Engineer: The target is a peptidase inhibitor family I36 protein from Micromonospora echinofusca, possibly a single domain of it.

Its sequence is: MIDPKTGAVVSSQPISEFSTLISNTNSCTNTSYACYHSGATPYAHQGFYGTAGTLNGSWPSRIGGKSGSYTAKFCWADGGTVCSPIYGPGATWSYADGRLRTGTSVTIY

The starting design, a 69-residue minibinder, is: GEESFVFSARASADELIAVLRMRRGNREALRRHLRTFRRALRRGGAEKFDFENEEDLREVIRALEELLR

Folding the sequences together gives this model.
Amino acid sequence: MIDPKTGAVVSSQPISEFSTLISNTNSCTNTSYACYHSGATPYAHQGFYGTAGTLNGSWPSRIGGKSGSYTAKFCWADGGTVCSPIYGPGATWSYADGRLRTGTSVTIY
Amino acid sequence: GEESFVFSARASADELIAVLRMRRGNREALRRHLRTFRRALRRGGAEKFDFENEEDLREVIRALEELLR
Repeated sequence: MIDPKTGAVVSSQPISEFSTLISNTNSCTNTSYACYHSGATPYAHQGFYGTAGTLNGSWPSRIGGKSGSYTAKFCWADGGTVCSPIYGPGATWSYADGRLRTGTSVTIY
Repeated sequence: GEESFVFSARASADELIAVLRMRRGNREALRRHLRTFRRALRRGGAEKFDFENEEDLREVIRALEELLR
């Protein structure tokens, strides 16, 4: 499914020669998932799992995240694209200023 | 300041290598990373990991090979 306004992938992507399939779900209850945490209703925490690669998206109201069982990087919009450090498994992070940003990608290595 | 706001989202090979070195005690994980990155290099997939170019991916692969030696 492609967002018809921007062309961004919001629910699935075409298969490429290097197949990368990151699944996204509206829950982080599975502790192995990488998670992009919501800081505000009605936006859910966003869980990520699957093969290595990058999933682009638009996840409003992010406040922080965790790497779960993955080595992961999280990016967001803040006057341009800004990214976290690469986190190894078991990391948790949050924005120091407590402000919310729209997440724009998650990379699993 | 506007002059300091332009950021690249590209992952650096050095940053990923540092993370992998901290994890060198988990050799099975390092082997999985190496298989994944070698497959990506063969198939032109460096951009899938937010690397700027294939040389970054090659540097990560070389570091993994050394850690697993």

Where does it sit?

Analyst: Across the target's strands and loops. The binder's first helix lies against target P85, I86 and P89, its second reaches F18 and Y109, and its loops meet T54, K73 and V82. All structures and binding outcomes here are computed estimates, and none has been measured.

Engineer: The first step edits the binder with F7L and F51Y. F7 rests on target V82, and F51 grazes target Y109. How does predicted affinity compare with the start?

Analyst: It falls far short, and no reliable pose emerges. One edit removes a ring and the other adds a hydroxyl, but their effects can't be separated.

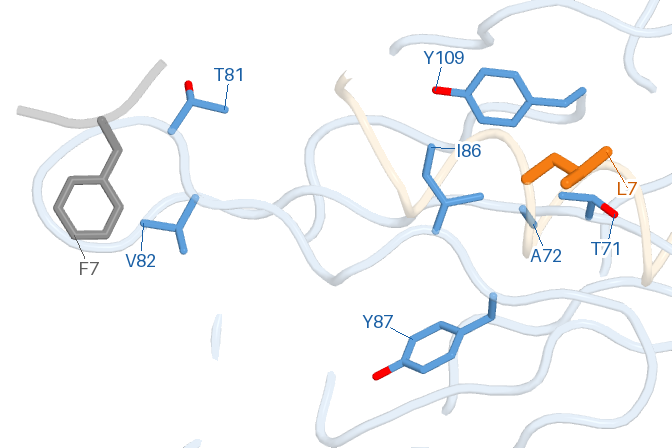
F7L overlaid on the earlier pose near target T81 and V82, with the old side chain gray, the new one orange and target residues blue. Only one of the repeated predictions is pictured each time, with dashes for its possible hydrogen bonds; the text counts only contacts that most of the models share.

Engineer: Back at the start, take E15F with F51Y. Binder E15 lies against target P85 and I86 and hydrogen-bonds to the I86 backbone. How does the modelled interaction change?

Analyst: It is greatly diminished, with no dependable placement. Phenylalanine's side chain cannot make that hydrogen bond, though F51Y, present in both steps, is also suspect.

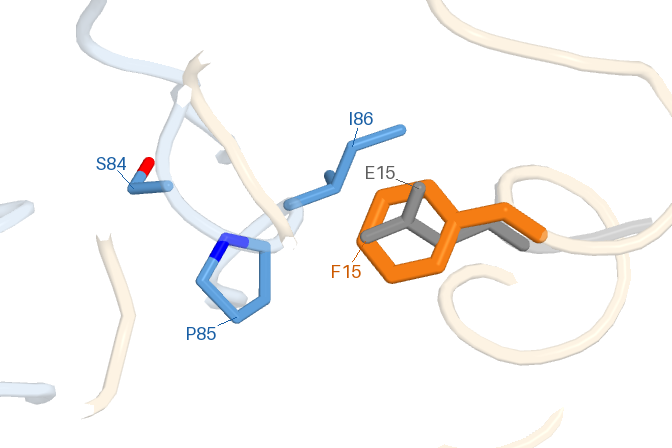
E15F overlaid on the earlier pose beside target S84, P85 and I86.

Engineer: Binder L16 sits against target I86 and Y109. Binder K48 leans on target F18 while its backbone bonds to T54. With L16W and K48S, do we lose predicted affinity?

Analyst: Yes, it falls sharply, and the pose is uncertain. Tryptophan may crowd leucine's space, while serine lacks lysine's reach and charge.

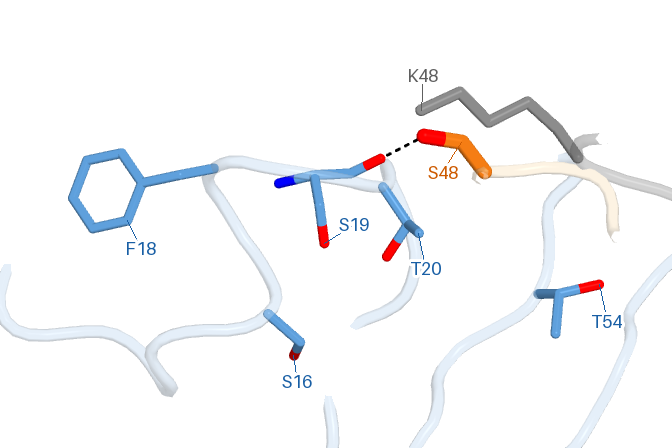
K48S near target F18, T20 and T54.

Engineer: Binder R10 only brushes target K73, whereas binder D50 forms a salt bridge with it. Is the design expected to bind worse after R10D and D50L?

Analyst: Yes, much worse, with no trustworthy pose. Leucine cannot pair with lysine's charge, and the new aspartate apparently doesn't compensate.

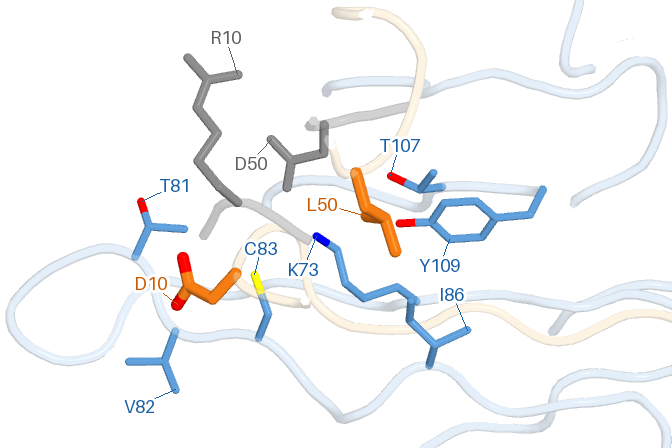
D50L and R10D overlaid on the earlier pose around target K73 and Y109.

Engineer: Binder R43 lies against target E17 and F18, and binder K48 shares that F18. With R43E and K48E, is modelled binding tightened or loosened?

Analyst: Greatly loosened, by the look of it, and the placement is unresolved. Two positive side chains turn negative, so repulsion from target E17 is plausible.

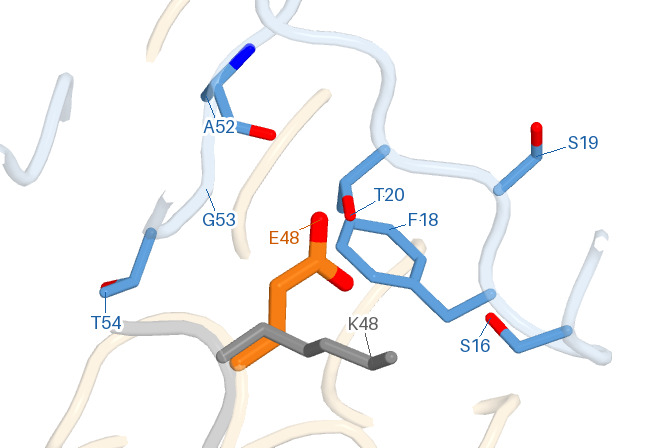
K48E overlaid on the earlier pose near target F18 and T54.

Engineer: F7W and L16Y enlarge the binder residues touching target V82, I86 and Y109. How does predicted affinity compare with the best design so far?

Analyst: It falls well below the start, which still holds that place. No convincing pose appears; perhaps one or both rings are too bulky.

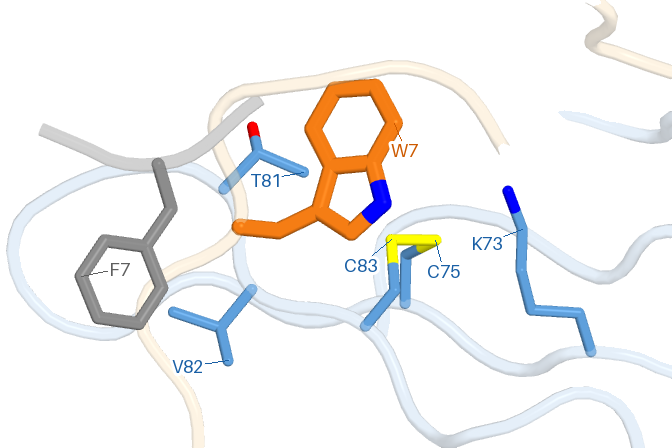
F7W overlaid on the earlier pose near target T81, V82 and C83.

Engineer: L16F changes the leucine against target I86 and Y109, and R39Y changes an arginine resting on target F18. What happens to the computed interaction?

Analyst: It is much diminished, without a settled pose. Every aromatic tried at binder position 16 has fared badly, suggesting limited room, although each came with another edit.

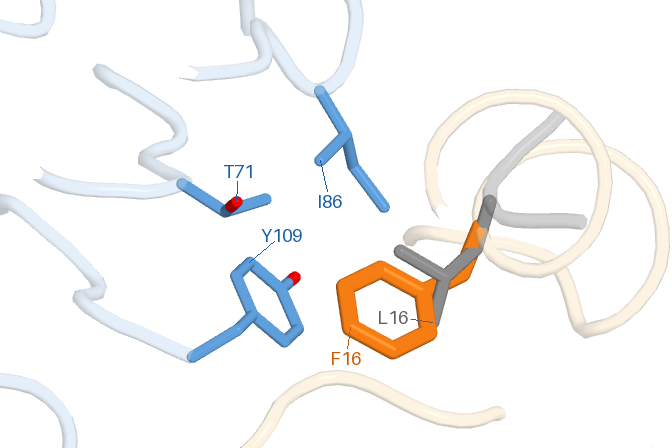
L16F near target T71, I86 and Y109.

Engineer: Suppose we make R10W, at the light contact with target K73, and K48I, beside target F18 and T54. Do we lose predicted affinity?

Analyst: Yes, a great deal, and the model can't place the binder reliably. Both edits remove a positive charge, and branched isoleucine may suit this loop less than a long, flexible side chain.

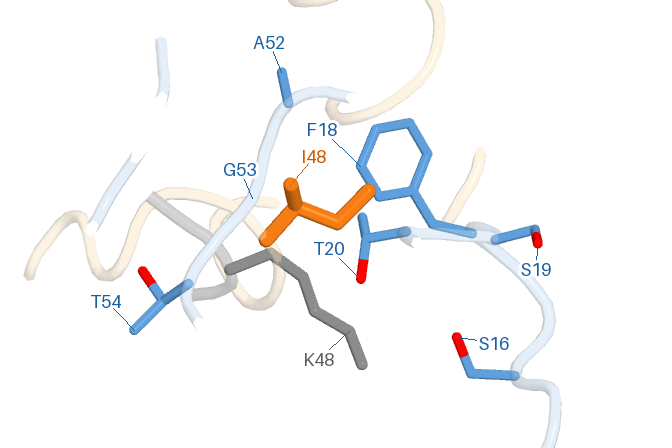
K48I overlaid on the earlier pose near target F18, T20 and T54.

Engineer: Binder E15 bonds to the backbone of target I86, and binder V19 touches that same residue. Is predicted binding worse after E15K and V19I?

Analyst: Yes, far worse, with the pose in doubt. Like phenylalanine, lysine can't accept a hydrogen bond as glutamate does. The extra carbon at binder position 19 could also crowd the contact.

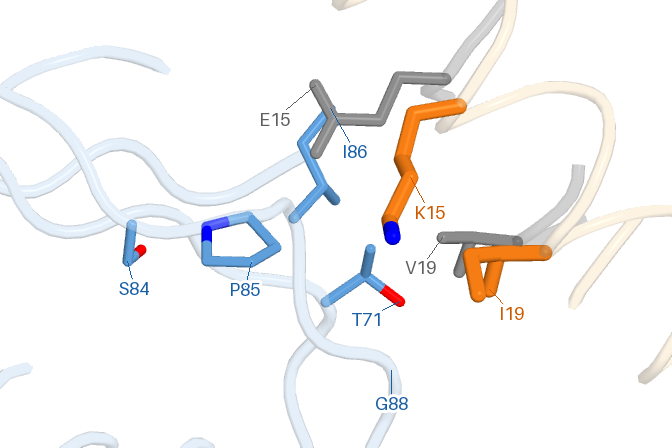
E15K and V19I overlaid on the earlier pose beside target P85 and I86.

Engineer: Now F7L, against target V82, comes with F49S. Binder F49 nestles among target F18, A52, G53 and Y109, with a backbone hydrogen bond to Y109. Is computed binding tightened or loosened?

Analyst: Loosened considerably, it seems, leaving no clear pose. Serine would leave much of the ring's space empty, though F7L may contribute.

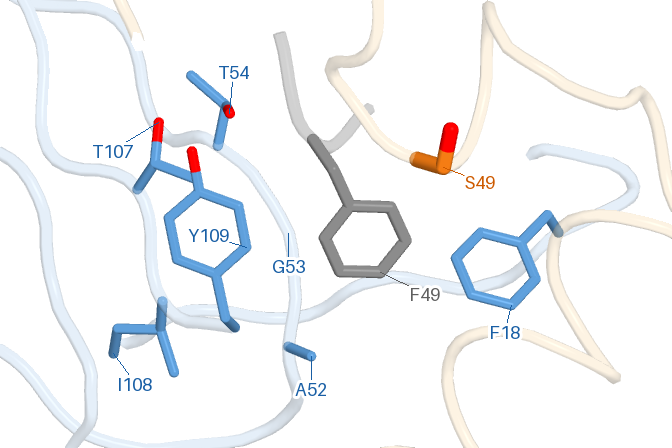
F49S overlaid on the earlier pose near target A52, G53 and Y109.

Engineer: Binder F5 has no steady target contact, and binder F7 touches target V82. How does the variant with F5Y and F7H compare in predicted affinity?

Analyst: It falls short of the start. Y5 finds no steady partner either, H7 lies against target C83 instead, and binder R43 loses target F18. Those shifts don't single out a cause.

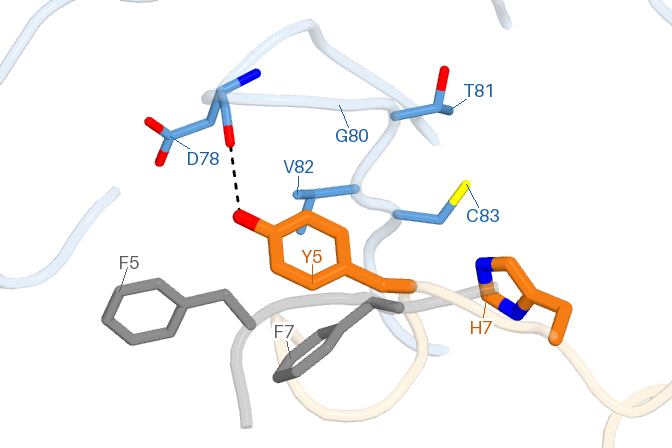
F5Y and F7H near target T81, V82 and C83, with the old binder laid onto the new pose.

Engineer: Take E2A with F7S. Binder E2 has no lasting target contact, while F7 has target V82. How is the modelled interaction altered?

Analyst: It is enhanced, so both edits carry forward. A2 lightly touches target S94 and A96, and S7 skims target T81 and V82. Binder F5 now settles against target W76, S84 and P85. Smaller side chains may let the binder's opening loop lie closer, but neither edit can take sole credit.

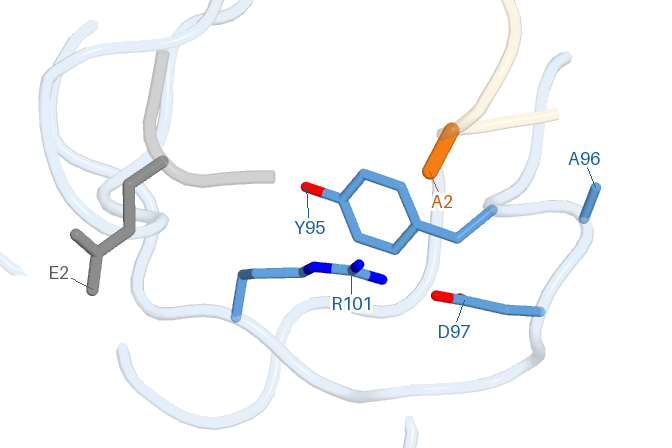
E2A near target Y95, A96 and D97, with the old binder laid onto the new pose.

Engineer: On that design, F5Y changes the ring against target W76, S84 and P85. K48R changes the lysine touching target F18 and T20 and backbone-bonded to T54. Do we lose predicted affinity?

Analyst: Yes, it falls, so neither edit stays. Y5 keeps only a faint touch on target W76. R48 retains the T54 bonds, meets target G53 and hydrogen-bonds to the target A52 backbone. Binder F51 gains target Y109, but binder R39 and A40 lose target F18, and R43 loses target E17. Possibly tyrosine's hydroxyl fits poorly in the largely nonpolar patch.

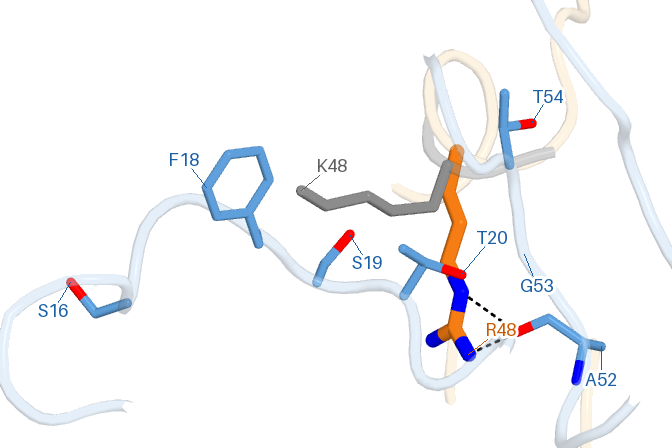
K48R near target F18, A52, G53 and T54.

Engineer: Binder R10 grazes target K73, and binder H33 hydrogen-bonds to the backbone of target Y109. After R10E and H33I, is predicted binding worse than for the best design so far?

Analyst: Yes, far worse, and no pose is credible. Isoleucine cannot replace histidine's hydrogen bond. However, every variant lacking R10 has also fared badly, which its slight contact doesn't explain.

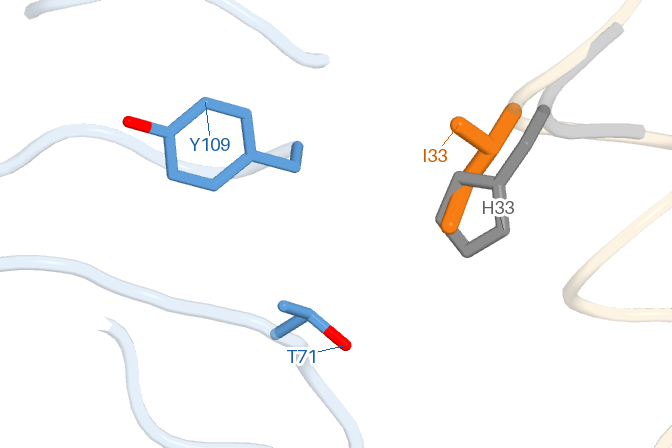
H33I near target T71 and Y109.

Engineer: Binder A2 brushes target S94 and A96, and binder A11 brushes target K73, I86 and Y109. With A2R and A11L, is modelled binding tightened or loosened?

Analyst: Loosened a lot, apparently, and the binder adopts a different pose. L11 lies against target I86 and bonds to it backbone to backbone, while R2 grazes target P85. Either larger side chain may be incompatible with the earlier arrangement.

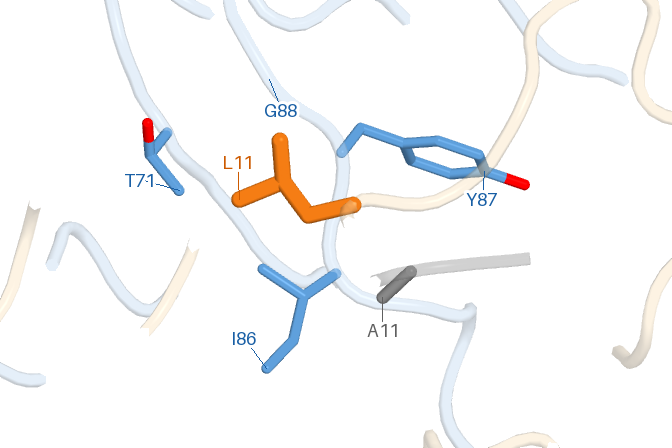
A11L near target I86 and Y87, with the old binder laid onto the new pose.

Engineer: What about V6S with A11T? Binder V6 makes slight contact with target V82 and C83, as A11 does with target K73, I86 and Y109. How does predicted affinity compare?

Analyst: It outperforms the best design so far, and both edits stay. S6 keeps the same light contacts. T11 hydrogen-bonds to target K73 and Y109 and rests against Y109. Binder F49 loses its backbone bond to Y109, and binder D50 stops packing against K73. Threonine's compact, polar side chain probably helps, although it isn't tested alone.

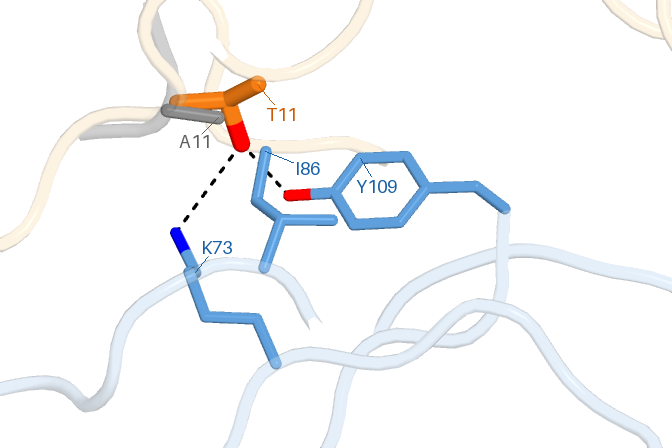
A11T beside target K73, I86 and Y109.

Engineer: From there, take T36N and K48R. Binder T36 rests on target F18, and binder K48 touches target F18 and T20 while backbone-bonded to T54. How does the computed interaction change?

Analyst: It is enhanced, and both edits are kept. N36 just reaches target A52. R48 again bonds to the target A52 backbone, meets G53 and holds T54. Binder H33 gains packing on target Y109, and binder F49 on target I108, while binder R39, A40 and R43 leave target F18. Arginine's extra hydrogen bond may help. Its earlier setback could then reflect F5Y, though the surrounding design also differs.

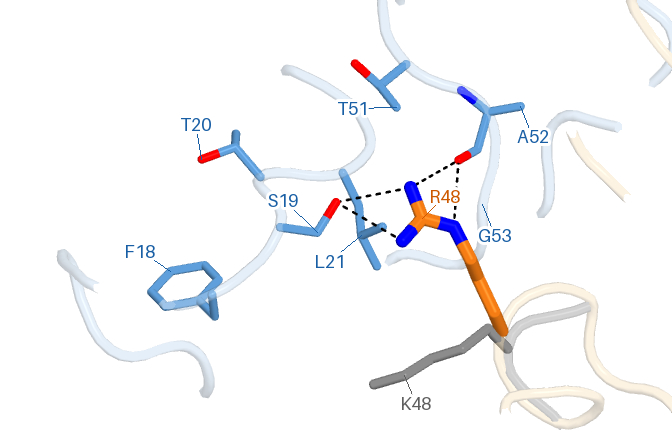
K48R near target F18, T51, A52 and G53.

Engineer: Which design is best overall?

Analyst: This one, carrying E2A, V6S, F7S, A11T, T36N and K48R. It is predicted to bind far better than the start, with a confidently modelled interface.

Its sequence is: GAESFSSSARTSADELIAVLRMRRGNREALRRHLRNFRRALRRGGAERFDFENEEDLREVIRALEELLR

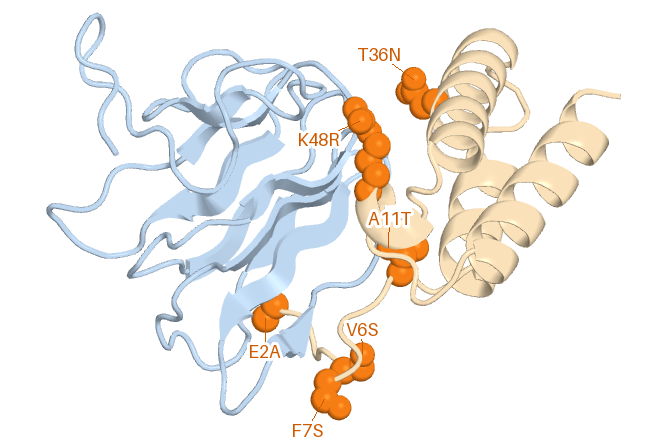
The whole final complex, with the target pale blue, the binder pale orange and side chains that differ from the start as orange spheres.

Engineer: What does this target want from a binder?

Analyst: The predictions favor nonpolar cover for target I86 and Y109, supplied by binder L16, V19, F37 and F49, with binder F5 against target W76, S84, P85 and Y95. Around these, they favor well-placed polar groups on the binder: glutamate at 15 and histidine at 33 for the target backbone, threonine at 11 and aspartate at 50 for target K73, and a long, positive side chain at 48 beside target A52 through T54. Small residues suit binder positions 2, 6 and 7, and packing on target F18 appears dispensable.

Because all edits come in pairs, the cautions are tentative. The predictions argue against aromatics at binder position 16, tyrosine at 5 or 51, bulk at 2 or 11, shrinking F49, replacing R10, and removing the side chains that anchor those hydrogen bonds and the salt bridge.